# Fitting a minibinder to a DNA glycosylase surface

How can a small helical protein cover greasy side chains while also satisfying the charges and backbone groups around them? This site, on a DNA-formamidopyrimidine glycosylase family protein from Chitinophagaceae, mixes methionines and aromatic rings with lysines, arginine and histidine across its strands and loops.

Target sequence: MPEGPSIIILKELLLPFKNRKVMAASGYAKIDIKNLLNKKITDIKSWGKHTLICFNGFTIRIHLMMFGSYRINEEKEKANPTLRLEFSKGERINFYTCAVKILEEPLDDI

Starting binder: QNVLDAYFDIKEYLDELSDEQLKFFSPKQQRFLDELRRMIKESPETLENMEEVVKLFKKFIEAVENGE

Predicted starting complex, target first:
Amino acid sequence: MPEGPSIIILKELLLPFKNRKVMAASGYAKIDIKNLLNKKITDIKSWGKHTLICFNGFTIRIHLMMFGSYRINEEKEKANPTLRLEFSKGERINFYTCAVKILEEPLDDI
Amino acid sequence: QNVLDAYFDIKEYLDELSDEQLKFFSPKQQRFLDELRRMIKESPETLENMEEVVKLFKKFIEAVENGE
């Protein structure tokens, strides 16, 4: 029985990255990866089946679906990540086989 | 698993996948992706066709996870 990761568990695992700066980014997602460099995560939120990694002025929206997965501070041996974010001290967030989108309009004032 | 939910999630994944980035997949994985895109573009969205898309996508995921 295939099971996707719990959205609640992912949010909790990502919370320690709040206020951390992205030192490198990579992956095959159709987004402007360069714009992530040196940007600081301001919040981690969930919305339905989505996980939101919030920055000043934009948000990365992650939809794991039933098929997606993630690894924190480790990598899958043979799979290329959809999105990898790297932080100081060698810390990393890796998303695999999920939908990734940039939301350009922040929702913090509504 | 709800076939409708899975089908539309797959469409979202494929829409968010960079055409330029398709080259980072192995030849076998690319064949799965090409067939998935063809099926979605060319097939009516009947329950039977949506089930076939979900089935094929699971095989793509297996190939990705196994480095095939």
């Amino acid at each position: 029985m295939p099971e996707g990761p719990s959205i609640i568990i992912l949010k909790e695992l990502l919370l320690p990255f709040k206020n951390r700066k992205v030192m490198a980014a990579s992956g095959y997602a159709k987004i402007d990866i360069k714009n992530l460099l040196n940007k600081k995560i301001t919040d981690i939120k969930s919305w339905g089946k989505h996980t939101l990694i919030c920055f000043n002025g934009f948000t990365i929206r992650i939809h794991l679906m039933m098929f997606g997965s993630y690894r924190i501070n480790e990598e899958k041996e043979k799979a290329n990540p959809t999105l990898r974010l790297e932080f100081s001290k060698g810390e990393r967030i890796n998303f695999y086989t999920c939908a990734v989108k940039i939301l350009e309009e922040p929702l913090d004032d509504i | 698993q709800n076939v409708l939910d899975a089908y539309f999630d797959i469409k979202e994944y494929l829409d968010e996948l960079s055409d330029e980035q398709l080259k980072f997949f192995s030849p076998k994985q690319q064949r799965f992706l090409d067939e998935l895109r063809r099926m979605i573009k060319e097939s009516p969205e009947t329950l039977e066709n949506m089930e076939e898309v979900v089935k094929l996508f699971k095989k793509f995921i297996e190939a990705v996870e196994n480095g095939e």

Everything said here about structures and binding comes from computation, not measurement. Each design makes two swaps in the baseline, the best binder so far. A superior design becomes the baseline; otherwise both swaps are dropped. Target residues are labelled as such, and all others belong to the binder.

## 1. E12R+F57L

E12 in helix 1 forms a salt bridge with target R61 and touches target H63 and A99. F57 in helix 4 rests against target F67 and T97. What follows from reversing the charge and removing the ring?

Prediction: The design is inferior by the score and has no reliable placement. Repulsion from target R61 is plausible, but no contacts confirm it.

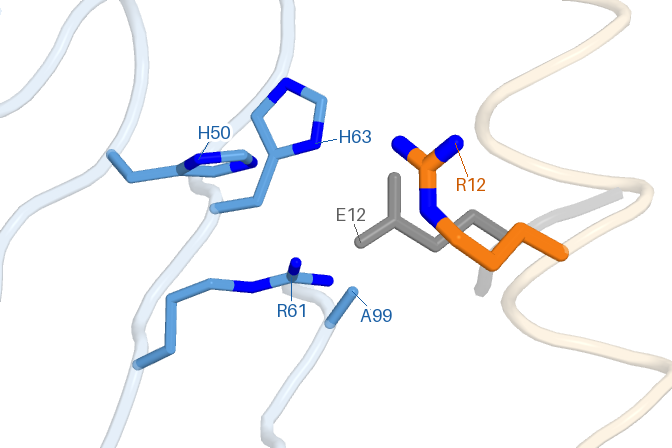
E12R, overlaid on the earlier pose, near target R61, H63 and A99, with the old side chain gray, the new one orange and target residues blue. Only one of the repeated predictions is pictured each time, with dashes for its possible hydrogen bonds; only those that persist from model to model count as bonds in the text.

## 2. D15E+F57W

D15 in helix 1 grazes target K30, while F57 meets target F67 and T97. Is there room to enlarge both?

Prediction: These swaps are expected to hurt. The binding arrangement is uncertain, so crowding by tryptophan is only a guess.

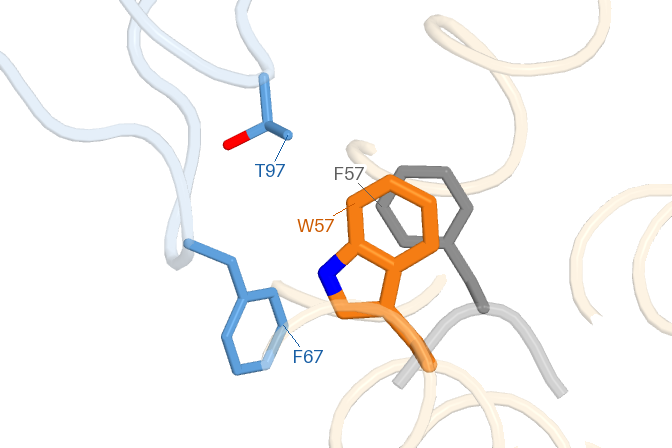
F57W beside target F67 and T97.

## 3. D5E+E12D

D5 in helix 1 has no lasting partner; E12 reaches target R61, H63 and A99. Does length matter when charge is preserved?

Prediction: By the score, this design is inferior. No dependable pose emerges, though aspartate may be too short to do the work of E12.

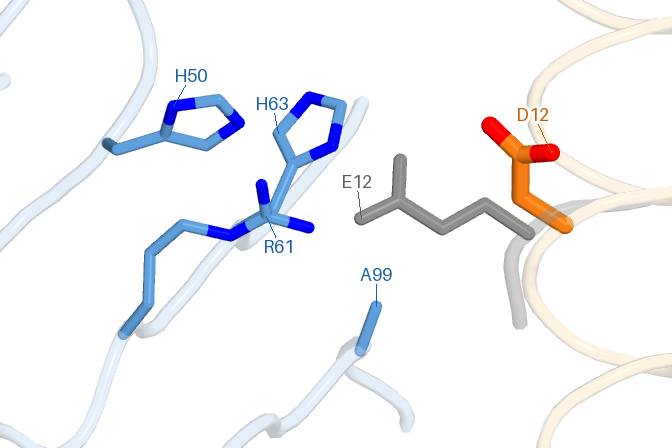
E12D near target R61, H63 and A99.

## 4. Q21R+F57M

Q21 in helix 2 lies against target Y28, and F57 against target F67 and T97. How do arginine and methionine compare?

Prediction: The pair is expected to help and joins the baseline. R21 keeps target Y28 and adds a hydrogen bond to the backbone of target A29; M57 retains only target F67. The new bond or methionine's flexibility could be responsible.

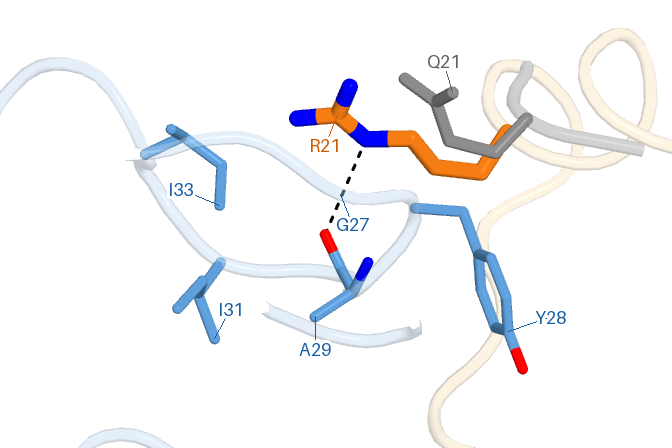
Q21R near target G27, Y28 and A29.

## 5. S18D+V54M

Loop residue S18 touches target K30, while V54 in helix 4 has no regular contact. What do an acid and a longer nonpolar chain do?

Prediction: Far superior by the score, this becomes the baseline. D18 forms a salt bridge with target K30, and R21 now touches that lysine and bonds to the backbone of target Y28. M54 finds no steady partner, making charge pairing the likelier explanation.

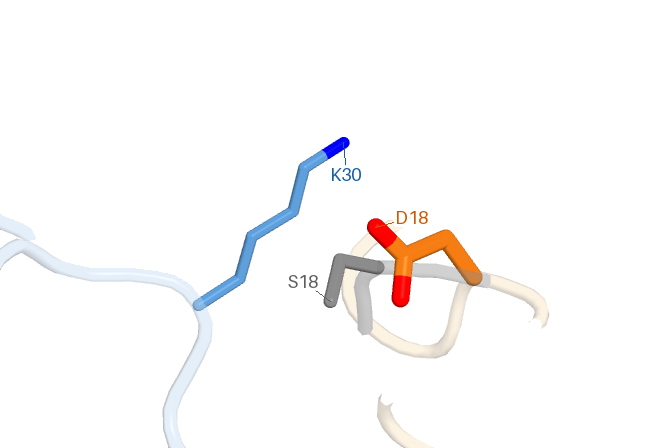
S18D beside target K30.

## 6. I10L+V64P

I10 in helix 1 contacts target F67, and V64 in helix 4 contacts target A79. How do leucine and proline fare?

Prediction: They are expected to hurt. L10 keeps its partner, but P64 does not. D9 gains target K49 and H63, while E12 loses its hydrogen bond to target H63 and its contact with target A99. Proline, lacking a backbone NH, may disturb the helix.

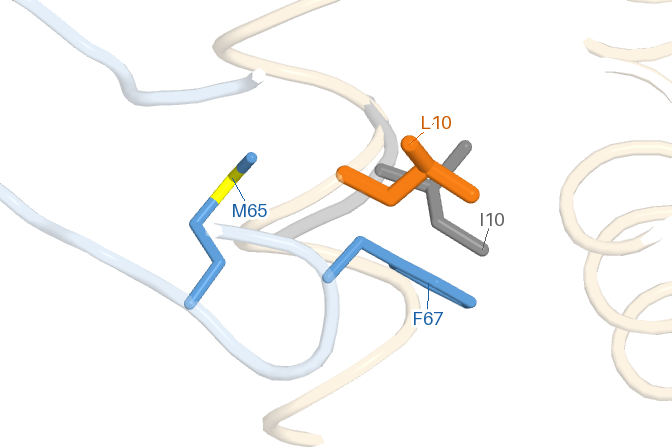
I10L near target M65 and F67.

## 7. E16Q+V64G

E16 in helix 1 brushes target K30 and V100; V64 sits against target A79. What if one loses its charge and the other its side chain?

Prediction: The result is superior by the score, and both swaps are kept. Q16 hydrogen-bonds to the backbone of target C98 and V100, while G64 only skims target K78 and A79. An amide can donate as well as accept hydrogen bonds, which may suit exposed backbone.

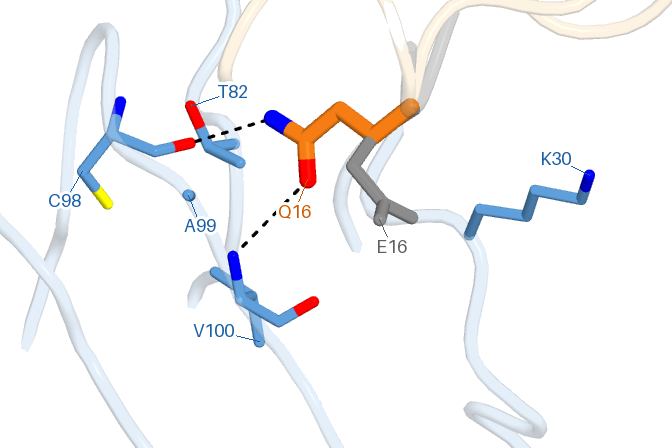
E16Q near target K30, C98 and V100.

## 8. D9Y+F25Q

D9 in helix 1 touches target M65 and lies near the like charge of target E3. Loop residue F25 leans on target Y28. What comes of adding one ring and removing another?

Prediction: The exchange is expected to hurt. Y9 bonds to the backbone of target H63, L64 and T97, but Y13 loses target M65, and Q25 leaves target Y28 for target N80. Lost aromatic packing may outweigh the new bonds.

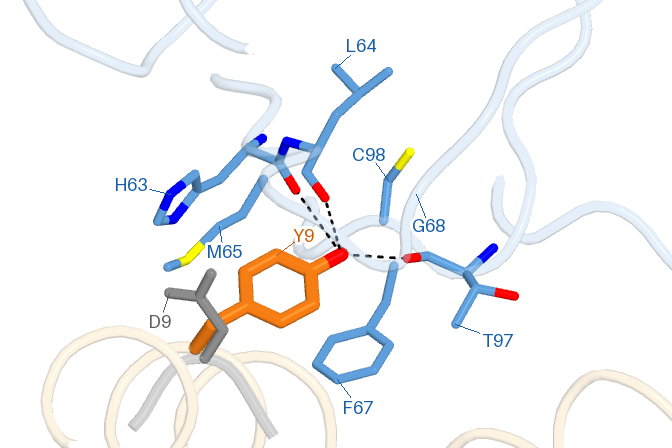
D9Y among target H63, L64, M65, F67 and T97.

## 9. L17I+I61V

Loop residue L17 contacts target Y28; I61 in helix 4 contacts target F67 and T97. How much do these modest changes of shape matter?

Prediction: The design is superior by the score and becomes the baseline. I17 has no steady contact and V61 keeps only target T97, yet D9 gains a salt bridge to target K49 and a hydrogen bond to target H63. The local contacts do not explain the gain; the binder may settle differently.

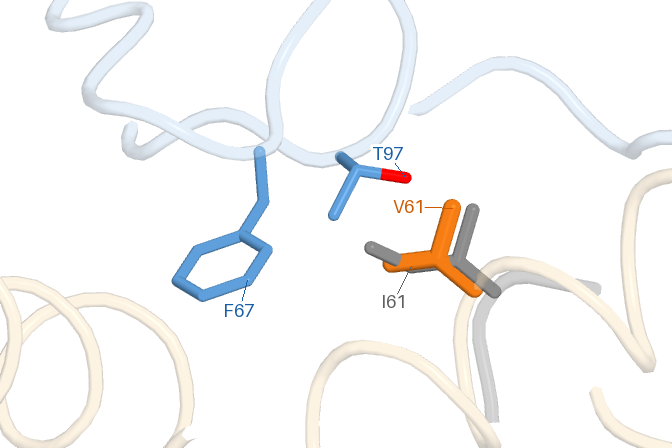
I61V beside target F67 and T97.

## 10. D9Q+G67D

D9 now engages target K49, H63 and M65, while G67 in the terminal loop grazes target K78. What happens when the negative charge moves from position 9 to 67?

Prediction: This is expected to hurt greatly. Q9 still touches target H63 and M65 and bonds to the backbone of target M66, but the salt bridge is gone. D67 gains nothing evident to offset that likely cost.

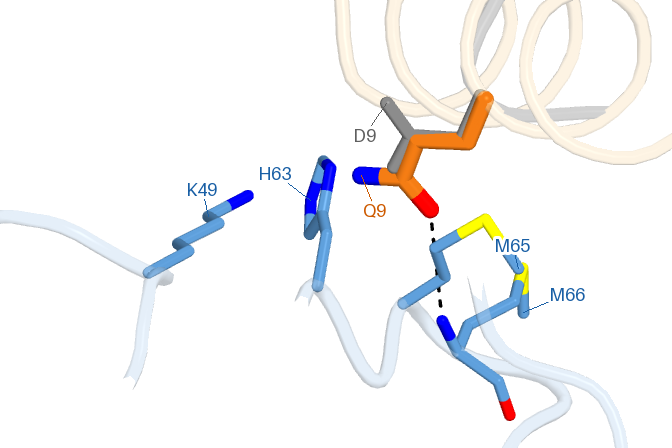
D9Q near target K49, H63, M65 and M66.

## 11. F25L+N66D

F25 rests on target Y28, and N66 in helix 4 scarcely reaches target K78. What do leucine and aspartate offer?

Prediction: The score rates this design inferior. L25 loses steady contact, and D66 forms no salt bridge. Leucine may lack the reach or flat face needed to meet target Y28.

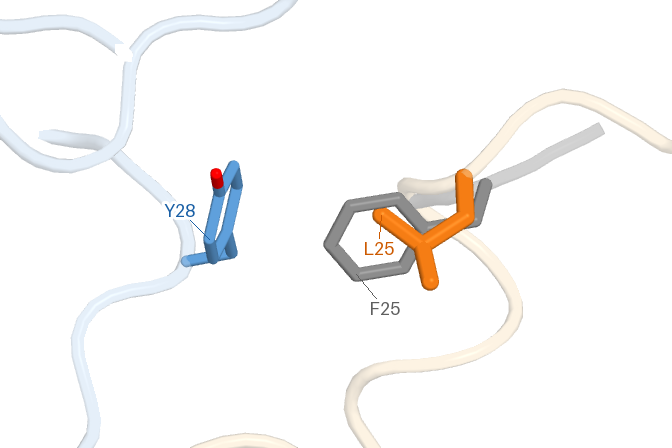
F25L beside target Y28.

## 12. D9W+R21W

D9 meets target K49, H63 and M65. R21 bonds to the backbone of target Y28 and A29 and touches target K30. How do two large rings compare?

Prediction: They are far inferior by the score. W9 spreads over a broad patch including target M65, F67 and T97, and W21 lies against target G27 and Y28. The salt bridge of D9 and backbone bonds of R21 disappear, suggesting that wider coverage does not replace well-matched polar groups.

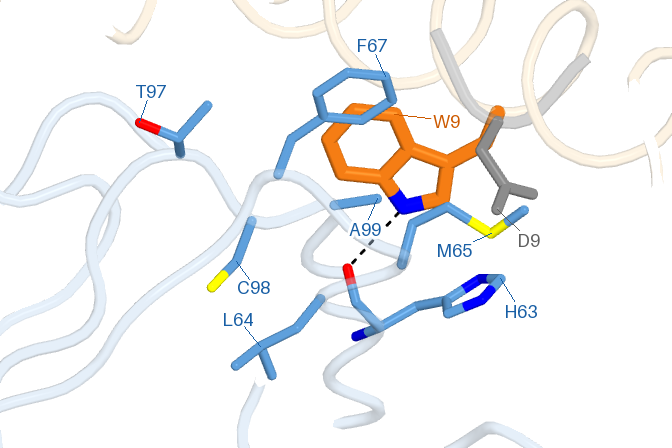
D9W among target H63, M65, F67 and T97.

## 13. R21E+F24Y

R21 holds the backbone of target Y28 and A29. F24, also in helix 2, touches target Y28 and bonds through its backbone to target N80. What do a reversed charge and an added hydroxyl change?

Prediction: Together they are expected to hurt. Y24 preserves the old contacts, whereas E21 merely touches target Y28, and D9 loses its hydrogen bond to target H63. Glutamate cannot donate to backbone carbonyls, a likely drawback here.

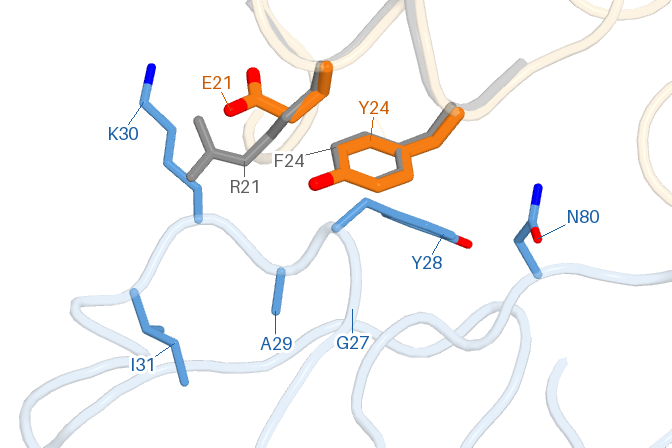
R21E+F24Y near target Y28, A29, K30 and N80.

## 14. G64P+E65N

Near the end of helix 4, G64 skims target K78 and A79, and E65 forms a salt bridge with target K76. How does a more rigid, neutral pair fare?

Prediction: It is inferior by the score. P64 touches target K78, and N65 hydrogen-bonds to target K78 and N80. These gains may not cover the lost salt bridge or the constraint of proline.

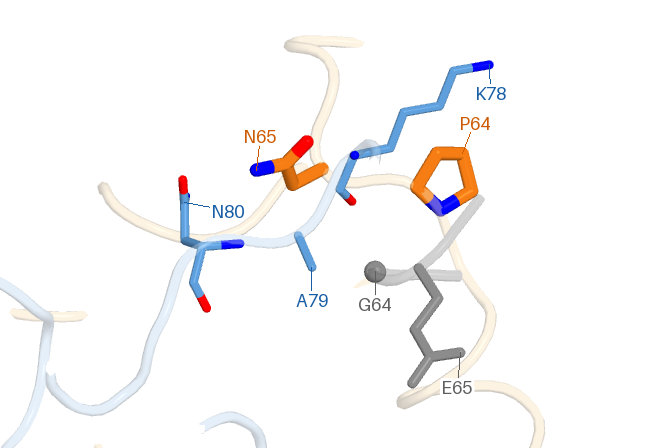
G64P+E65N near target K78, A79 and N80, with the old binder overlaid on the new pose.

## 15. F25S+E65A

F25 contacts target Y28, and E65 pairs with target K76. What if both become small?

Prediction: The swaps are expected to hurt substantially. S25 moves to target N80, and A65 makes only glancing contacts. Q16 and D18 gain backbone bonds to target K30 and Y28, apparently too little to replace the ring and the charge.

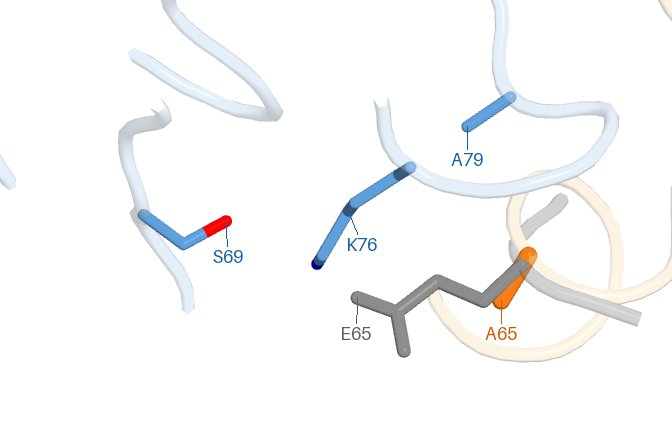
E65A near target S69, K76 and A79.

## 16. F25S+G64A

F25 meets target Y28, while G64 lightly brushes target K78 and A79. How does serine fare with E65 retained and a methyl group added next to that glutamate?

Prediction: This design is inferior to the baseline by the score. S25 hydrogen-bonds to target N80 but leaves target Y28. The setback is smaller than with F25S+E65A, consistent with a useful E65, although position 64 also differs.

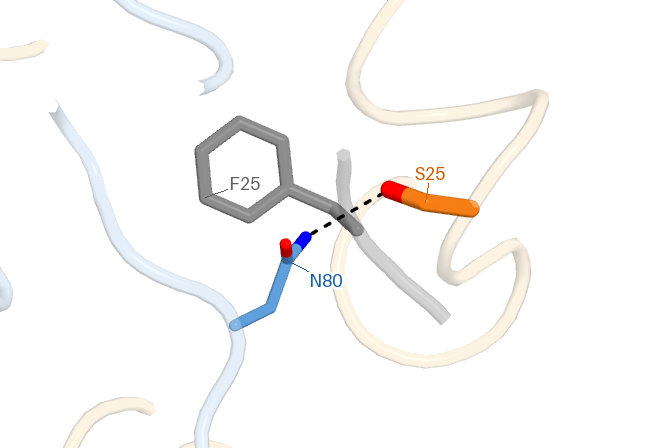
F25S beside target N80, with the old binder overlaid on the new pose.

## 17. E12R+D18E

E12 pairs with target R61 and contacts target H63 and A99; D18 pairs with target K30. What follows from making one basic and the other longer?

Prediction: By the score, the design is far inferior. R12 keeps target H63 and A99 but puts positive charge beside target R61. E18 touches target K30 without a salt bridge, and D9 loses its bridge to target K49. Disrupted charge pairing is the probable cause.

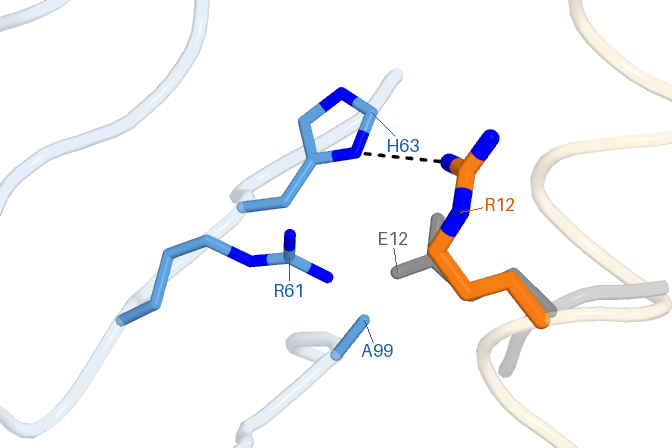
E12R near target R61, H63 and A99.

## 18. G64D+G67A

Both glycines lie at the fringe of target K78, with G64 also near target A79. What does giving them side chains do?

Prediction: It is expected to hurt considerably. D64 touches target A79 and A67 stays marginal, while D9 loses its bond to target H63, M54 its packing with target M66, and E65 its packing with target K76. Glycine may permit a backbone shape that seats the binder better.

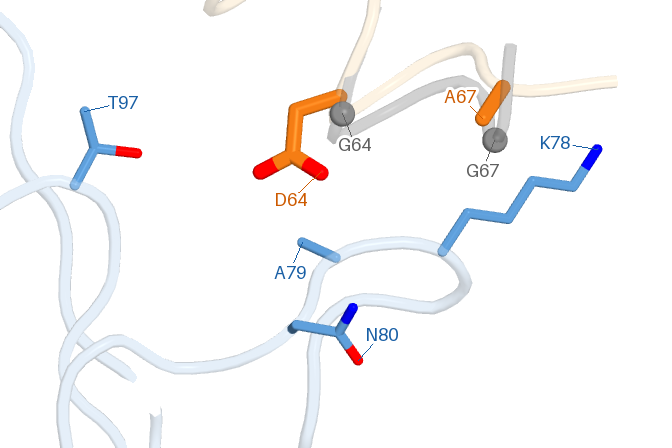
G64D+G67A near target K78, A79 and N80.

## 19. D15Y+E65L

D15 just reaches target K30. E65 both lies along target K76 and pairs with its charge. How do two more hydrophobic residues compare?

Prediction: The design comes out inferior by the score. Y15 remains peripheral, and L65 keeps the packing without the salt bridge, suggesting that charge matters at position 65.

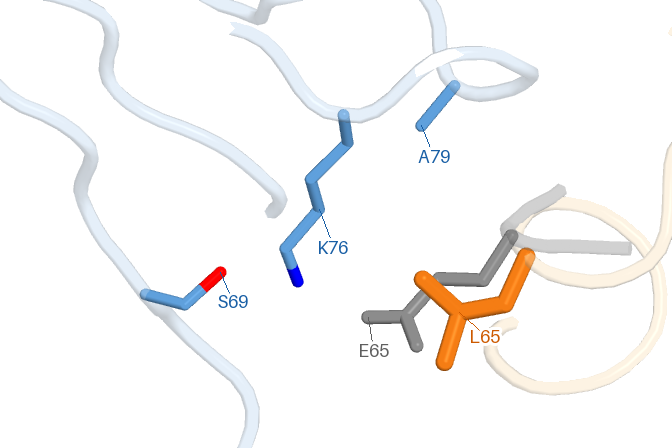
E65L near target S69, K76 and A79.

## What the target wants

The best binder is design 9, far superior to the start by the score and with a confidently predicted interface. It carries E16Q+L17I+S18D+Q21R+V54M+F57M+I61V+V64G.

Final sequence: QNVLDAYFDIKEYLDQIDDERLKFFSPKQQRFLDELRRMIKESPETLENMEEVMKLMKKFVEAGENGE

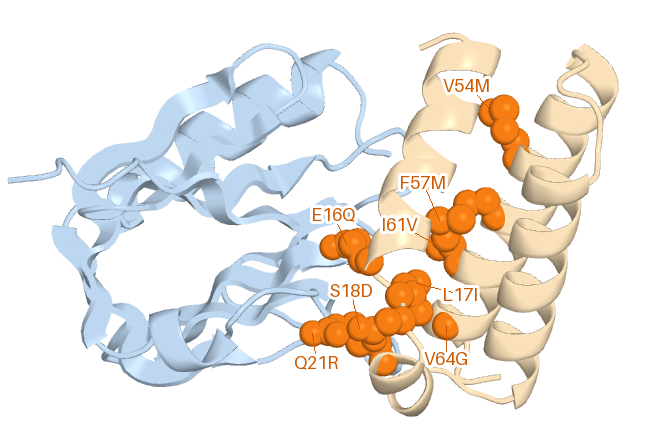
The final complex, with the target pale blue, the binder pale orange and side chains that differ from the start as orange spheres.

Because swaps come in pairs, preferences at single positions are inferences. The predictions favor acids facing the target's bases: D9 with target K49, E12 with target R61, D18 with target K30 and E65 with target K76. They also favor hydrogen-bond donors facing exposed backbone, with Q16 at target C98 and V100, and R21 at target Y28 and A29.

For packing, they favor aromatic F24 and F25 against target Y28, and medium-sized nonpolar chains elsewhere: I10 and M57 at target F67, M54 at target M66, and V61 at target T97. Y13, never swapped, spans target Y28, M65, T97 and C98.

The predictions argue against reversing the charge at 12 or 21, trading D9 for a ring or an amide, shrinking F25, neutralizing E65, or replacing the glycines at 64 and 67. Overall, they favor matched charges and backbone hydrogen bonds over added bulk.